# Nanobody substitutions against small ribosomal subunit protein uS10

Target, small ribosomal subunit protein uS10: MPKIRIKLRGFDHKTLDASAQKIVEAARRSGAQVSGPIPLPTRVRRFTVIRGPFKHKDSREHFELRTHNRLVDIINPNRKTIEQLMTLDLPTGVEIEIKTVGGGR

Starting nanobody (both chains are numbered sequentially): EVKLVESGGGLVQPGGSLRLSCAASGSFFSLLMMGWYRQTPGKQRDLVADITIDGSTKYGDSVKGRFTISRDNTKNTVYLQMNSLKPEDTAVYYCYGVGIGGVHYWGQGTQVTVSS

All structures and binding effects described here are computed, and none has been measured.

## S30M, S56Y, G101A and G102A

Together, these substitutions are predicted to destabilize the complex relative to the starting design, the initial baseline. Met30 reaches target Thr100, and Ala101 adds contact with target Leu88 and Leu90. In CDR2, however, Tyr56 loses the backbone hydrogen bond to target Arg79, and Asp50 loses its salt bridge to the same residue. This disruption may outweigh the added packing.

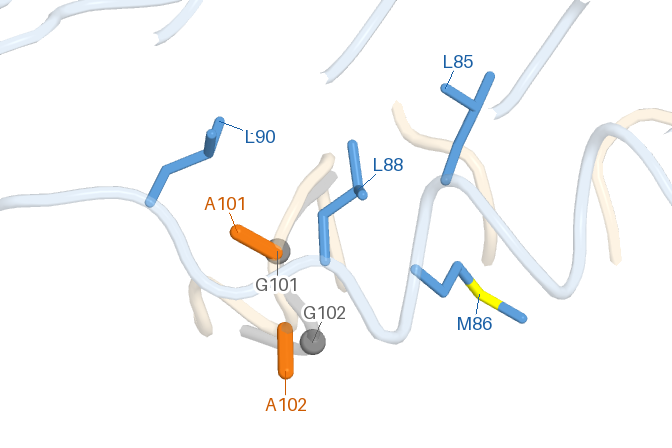
G101A and G102A near target Leu85, Met86, Leu88 and Leu90, with old side chains gray, new ones orange and target residues blue. These views use one predicted model apiece and draw its polar contacts as dashes; the text follows the consensus of the predictions, so the two can differ.

## S30Q

S30Q gives a predicted gain and enters the baseline. In CDR1, Ser30 only grazes target Ile98. Gln30 forms a backbone-to-backbone hydrogen bond with that strand residue, lies against target Lys99 and hydrogen-bonds to the backbone and side chain of target Thr100. Its longer polar side chain probably helps fasten the loop to the strand.

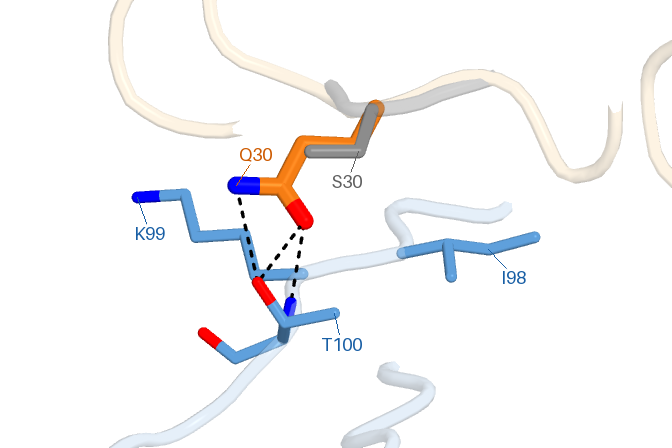
S30Q with target Ile98, Lys99 and Thr100.

## F29Y

Predicted binding is essentially unchanged by F29Y, which is not retained. Both rings rest against target Glu97, and the added hydroxyl gains no hydrogen bond to the target.

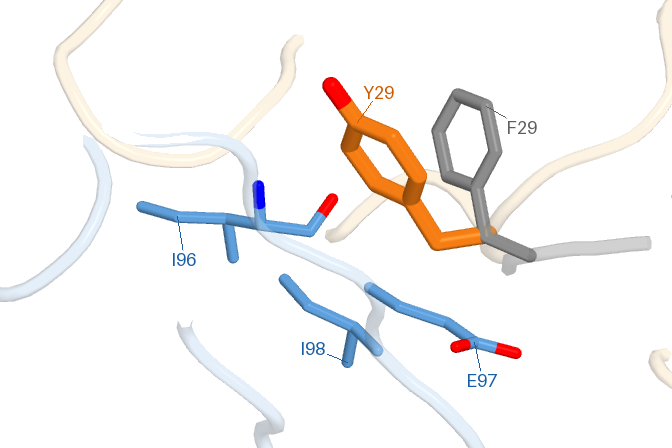
F29Y with target Ile96, Glu97 and Ile98.

## D50A, T57W, V98F and I100V

This variant brings a large predicted loss and cannot be placed reliably on the target. It removes the charge that pairs with target Arg79, adds bulk near target Arg79 and Met86, and shortens Ile100, which contacts target Ile23, Leu85, Leu90, Ile96 and Ile98. Any of these changes could contribute.

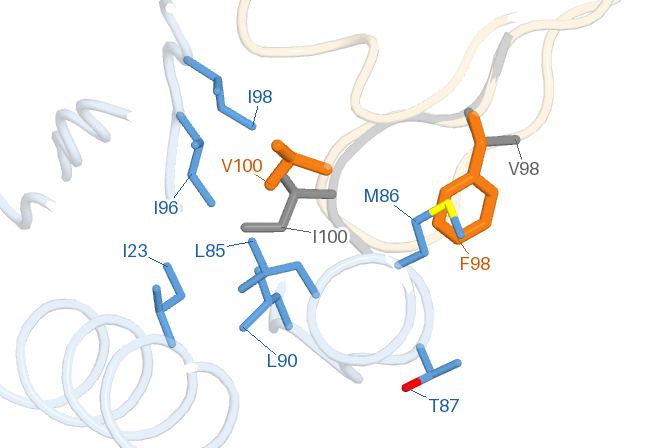
I100V and V98F overlaid on the baseline pose, near target Ile23, Leu85, Met86, Leu90 and Ile98.

## L32F

L32F is predicted to destabilize the complex strongly. Phe32 touches the same target residues as Leu32 (Ile82, Leu85, Met86 and Ile98), while binder Ile100 loses contact with target Leu85. The contacts explain little of so large an effect, but the rigid ring may fit poorly between helix and strand.

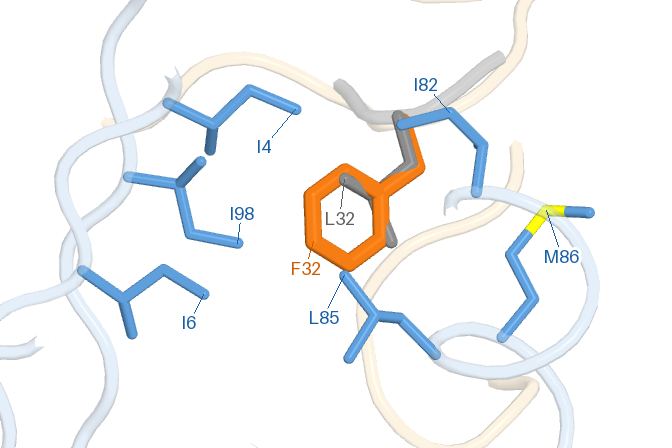
L32F with target Ile82, Leu85, Met86 and Ile98.

## I53Y

With I53Y, predicted binding is reduced. Tyr53 keeps contact with target Ile4 but trades Ile82 and Thr100 for Ile98. Binder Gln30 loses its hydrogen bonds to the target backbone, and new contacts from binder Phe28 apparently do not compensate. The larger side chain may displace CDR1.

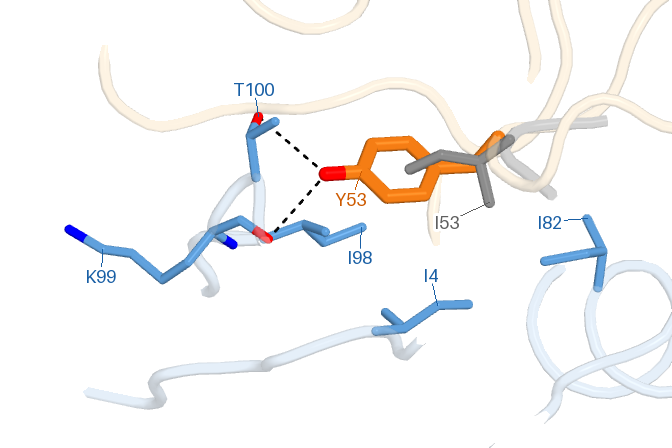
I53Y with target Ile4, Ile82, Ile98 and Thr100.

## D54Q, S56Y, G99M and G101F

The combination causes a large predicted loss, and its binding geometry is uncertain. It replaces CDR2 residues beside target Pro77, Asn78 and Arg79, and puts bulky side chains on CDR3 glycines next to target Leu85 and Met86. Crowding is plausible, although no single cause is isolated.

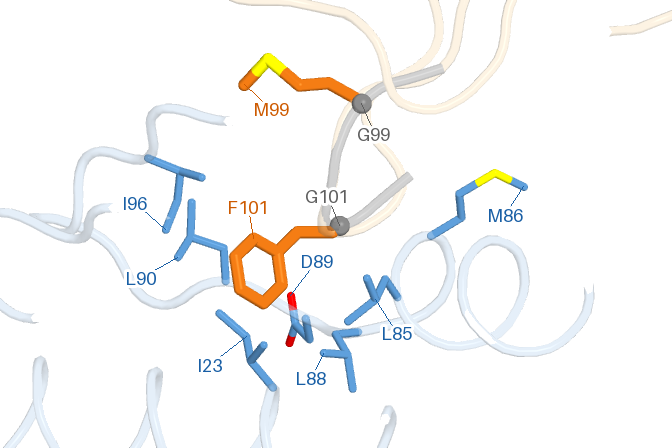
G101F and G99M near target Leu85, Met86, Leu88 and Leu90.

## T52K

Predicted binding is sharply reduced by T52K, and the model finds no dependable placement. Thr52 sits against target Arg79 and Ile82. Lysine is longer and would bring a positive charge close to the arginine, so both crowding and repulsion are possible.

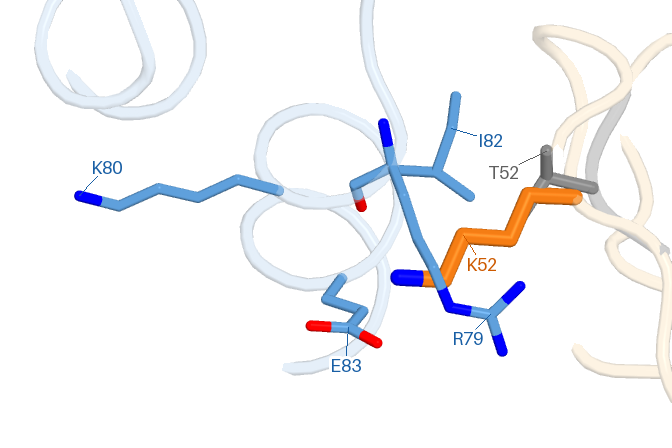
T52K overlaid on the baseline pose, with target Arg79, Lys80, Ile82 and Glu83.

## D54H

D54H has little predicted effect, and the baseline stands. His54 keeps the aspartate's contacts with target Pro77 and Asn78, hydrogen-bonds to the Pro77 backbone and reaches target Ile82. Binder Ile53 meanwhile loses contact with Ile82, and Ser56 rests less closely on target Arg79, which may cancel the additions.

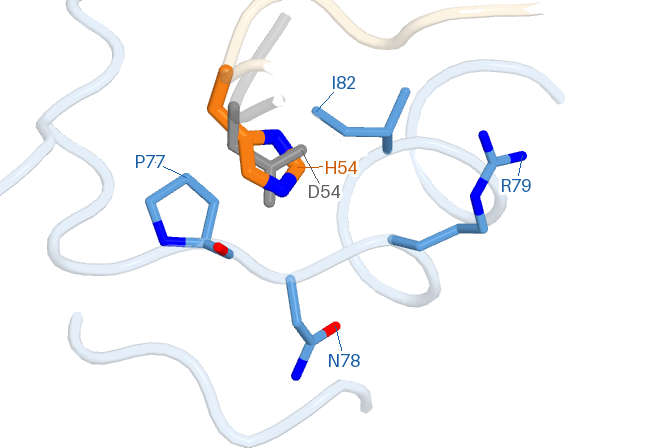
D54H with target Pro77, Asn78, Arg79 and Ile82.

## I100R

A large predicted loss follows I100R. Of the isoleucine's hydrophobic partners on the target, Arg100 keeps only Ile96. It hydrogen-bonds to the backbone of target Val94, but this is probably poor compensation for lost packing and a charge placed in a nonpolar site.

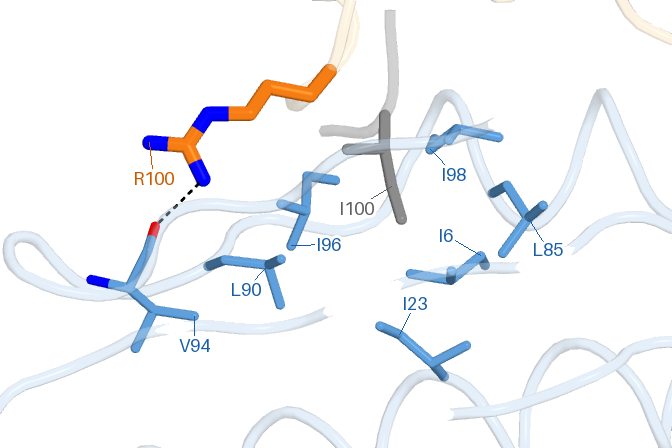
I100R with target Ile23, Leu85, Leu90, Val94, Ile96 and Ile98.

## F29S

F29S is predicted to stabilize the complex and is carried forward. Ser29 preserves the contact with target Glu97 and adds a hydrogen bond to the backbone of target Ile98, although binder Leu32 loses contact with target Ile82. A small polar residue seems to reach the strand backbone in a way that neither phenylalanine nor tyrosine does.

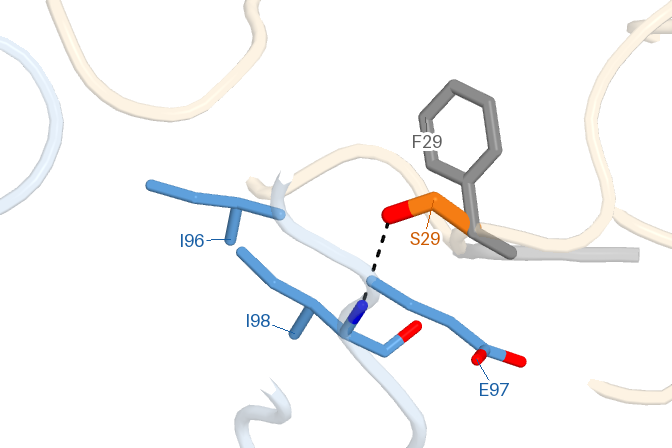
F29S with target Ile96, Glu97 and Ile98.

## G101S

G101S leaves predicted binding about the same and is not adopted here. Ser101 retains the glycine's backbone hydrogen bond with target Leu85 and adds one to the backbone of target Leu88. The contacts do not explain why this brings no benefit.

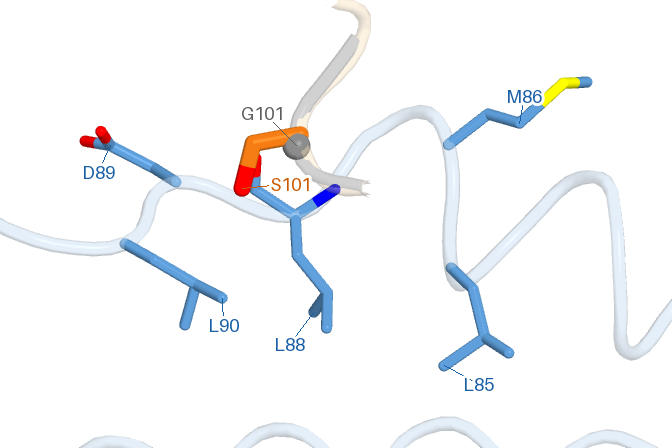
G101S with target Leu85, Met86, Leu88 and Leu90.

## I53F

I53F is predicted to destabilize the complex severely. The ring keeps the contacts with target Ile4, Ile82 and Thr100, but binder Gln30 loses its hydrogen bond to the Thr100 backbone. Binder Thr52 also loses contact with target Arg79, and Ser56 its backbone bond there. As with tyrosine, an aromatic residue at this position appears to disturb its neighbors.

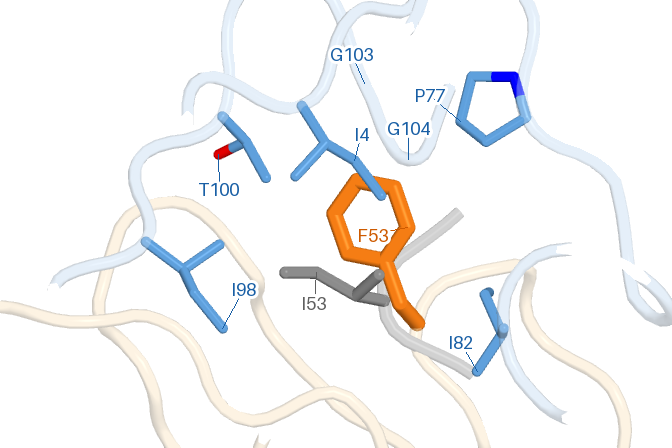
I53F with target Ile4, Ile82, Ile98 and Thr100.

## F28S, V98S, G101S and G102N

Predicted binding is improved, and this variant becomes the baseline. Ser28 hydrogen-bonds to target Glu97, which Phe28 only brushes, while Ser98 preserves the valine's contact with target Met86. Ser101 now bonds to the target backbone at Leu85, Met86, Leu88 and Leu90. Asn102 keeps the backbone bond with Met86, touches target Thr87 and also bonds to the Leu88 backbone. In CDR2, Ser56 gains a further hydrogen bond to target Arg79.

Compact polar side chains seem to suit the exposed backbone where the target helix turns into a loop. The gain belongs to the set, however, and G101S alone is neutral.

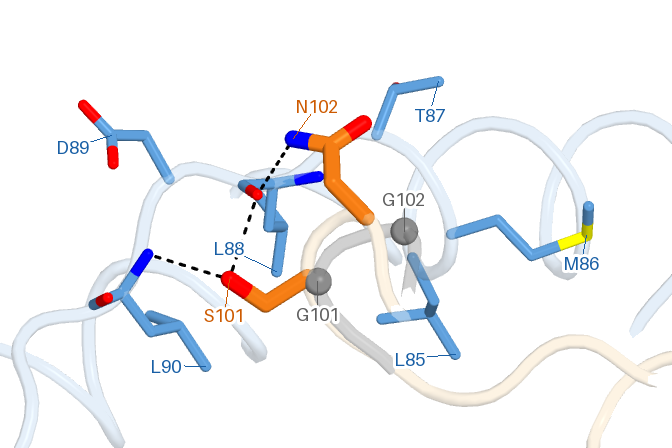
G101S and G102N with the target segment from Leu85 to Leu90.

## S29G, D54Y, I100L and S101D

These substitutions produce a predicted loss. Gly29 gives up the hydrogen bond to target Ile98, and binder Ser28 loses its bond to target Glu97. Asp101 bonds less extensively to the target backbone and brings a negative charge near target Asp89. Leu100 keeps most of the hydrophobic contacts, and Tyr54 adds bonds to the backbone of target Asn78 and Arg79. The lost bonds and the repulsion may dominate, but the effects cannot be separated.

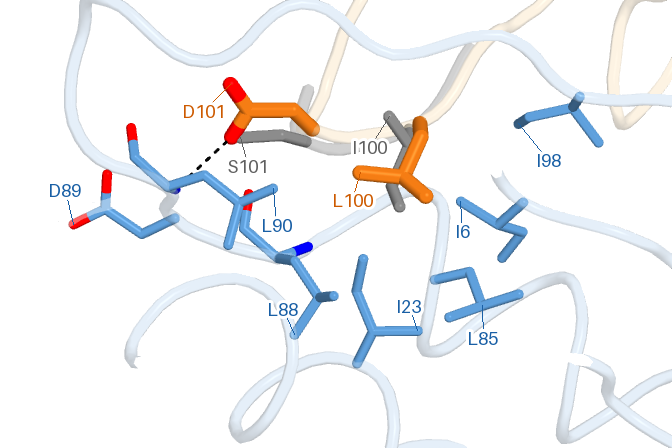
I100L and S101D near target Ile23, Leu85, Asp89, Leu90 and Ile98.

## S101L

S101L is predicted to destabilize the complex. Leu101 still touches target Leu90 but loses all of the serine's hydrogen bonds to the target, including those made through the main chain. Binder Ile100 also loses contact with target Leu85, suggesting that the larger side chain shifts CDR3.

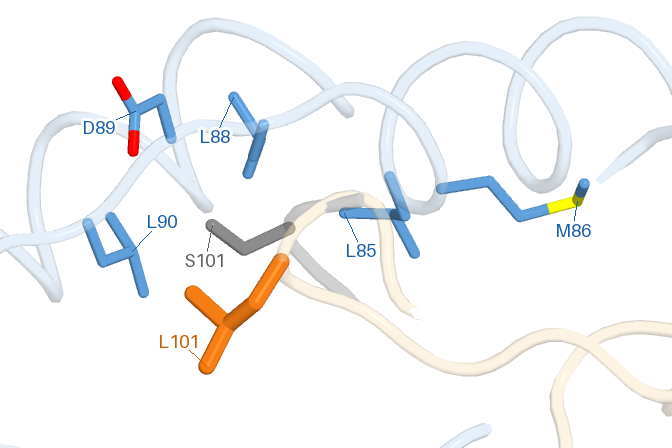
S101L with target Leu85, Met86, Leu88 and Leu90.

## L32Q, S56D, T57P and S101A

Predicted binding is greatly reduced in this variant. Polar Gln32 makes only marginal contact where leucine fits against target Ile82, Leu85, Met86 and Ile98. Ala101 lacks the hydroxyl and keeps only its backbone bond with target Leu85, while Pro57, like threonine, scarcely meets the target. Salt bridges form from Asp56 to target Arg79 and from binder Lys58 to target Glu83, but they apparently cannot offset the lost packing and hydrogen bonds.

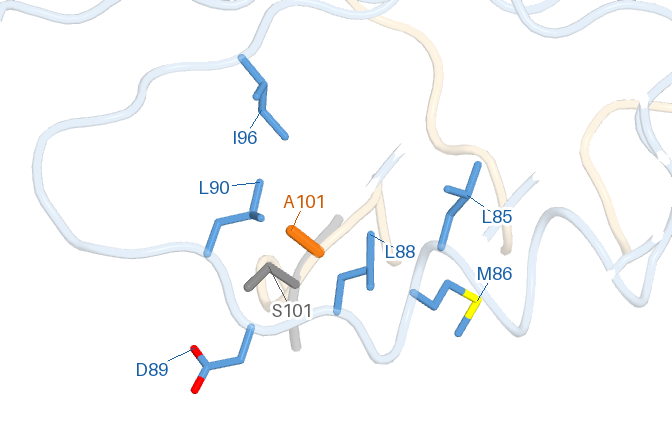
S101A with target Leu85, Met86, Leu88 and Leu90.

## D54G

Predicted binding is effectively unchanged with D54G, so the baseline is kept. Gly54 gives up the contact with target Pro77 and lies only loosely near target Pro2, while binder Asn73 gains contact with target Thr100. Together with D54H, this suggests that the side chain at position 54 contributes little.

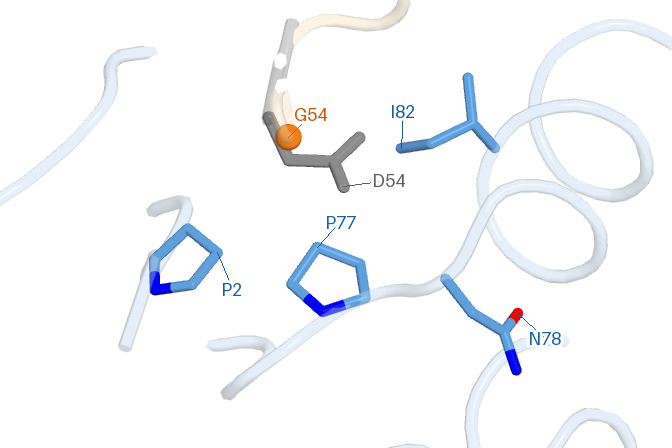
D54G with target Pro2, Pro77, Asn78 and Ile82.

## Final design

The best design carries F28S, F29S, S30Q, V98S, G101S and G102N. It shows a large predicted gain over the starting nanobody, and its interface is modelled with confidence.

Final sequence: EVKLVESGGGLVQPGGSLRLSCAASGSSSQLLMMGWYRQTPGKQRDLVADITIDGSTKYGDSVKGRFTISRDNTKNTVYLQMNSLKPEDTAVYYCYGSGISNVHYWGQGTQVTVSS

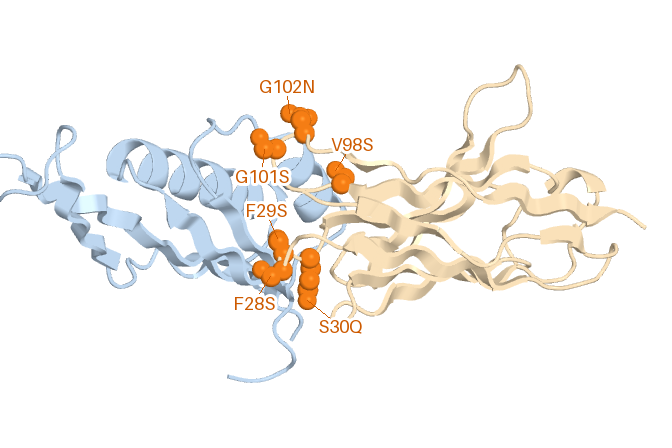
The final complex, with the target pale blue, the binder pale orange and side chains that differ from the start as orange spheres.

## What the predictions favor

The predictions favor an aliphatic core at the interface. Binder Leu32, Ile53 and Ile100 cover a hydrophobic target surface formed by Ile4, Ile23, Ile82, Leu85, Met86, Leu90, Ile96 and Ile98. Aromatic rings at binder positions 32 and 53 are disfavored, as is arginine at 100.

Around this core, they favor neutral polar side chains that reach the target's backbone. Ser29 and Gln30 bond to the strand at target Ile98 and Thr100, and each gives a predicted gain as a single substitution. Ser28 bonds to target Glu97, while Ser101 and Asn102 engage the segment from target Leu85 to Leu90, though their benefit appears only in a combined variant. Leucine at binder position 101 is disfavored, and an acid there risks repulsion from target Asp89.

At target Arg79, the predictions favor keeping binder Asp50 for its salt bridge, Ser56 for its hydrogen bonds and a compact threonine rather than lysine at 52. Position 54 is more tolerant, accepting histidine or glycine. Across the interface, new contacts tend not to help when they cost a neighboring residue its packing or hydrogen bonds.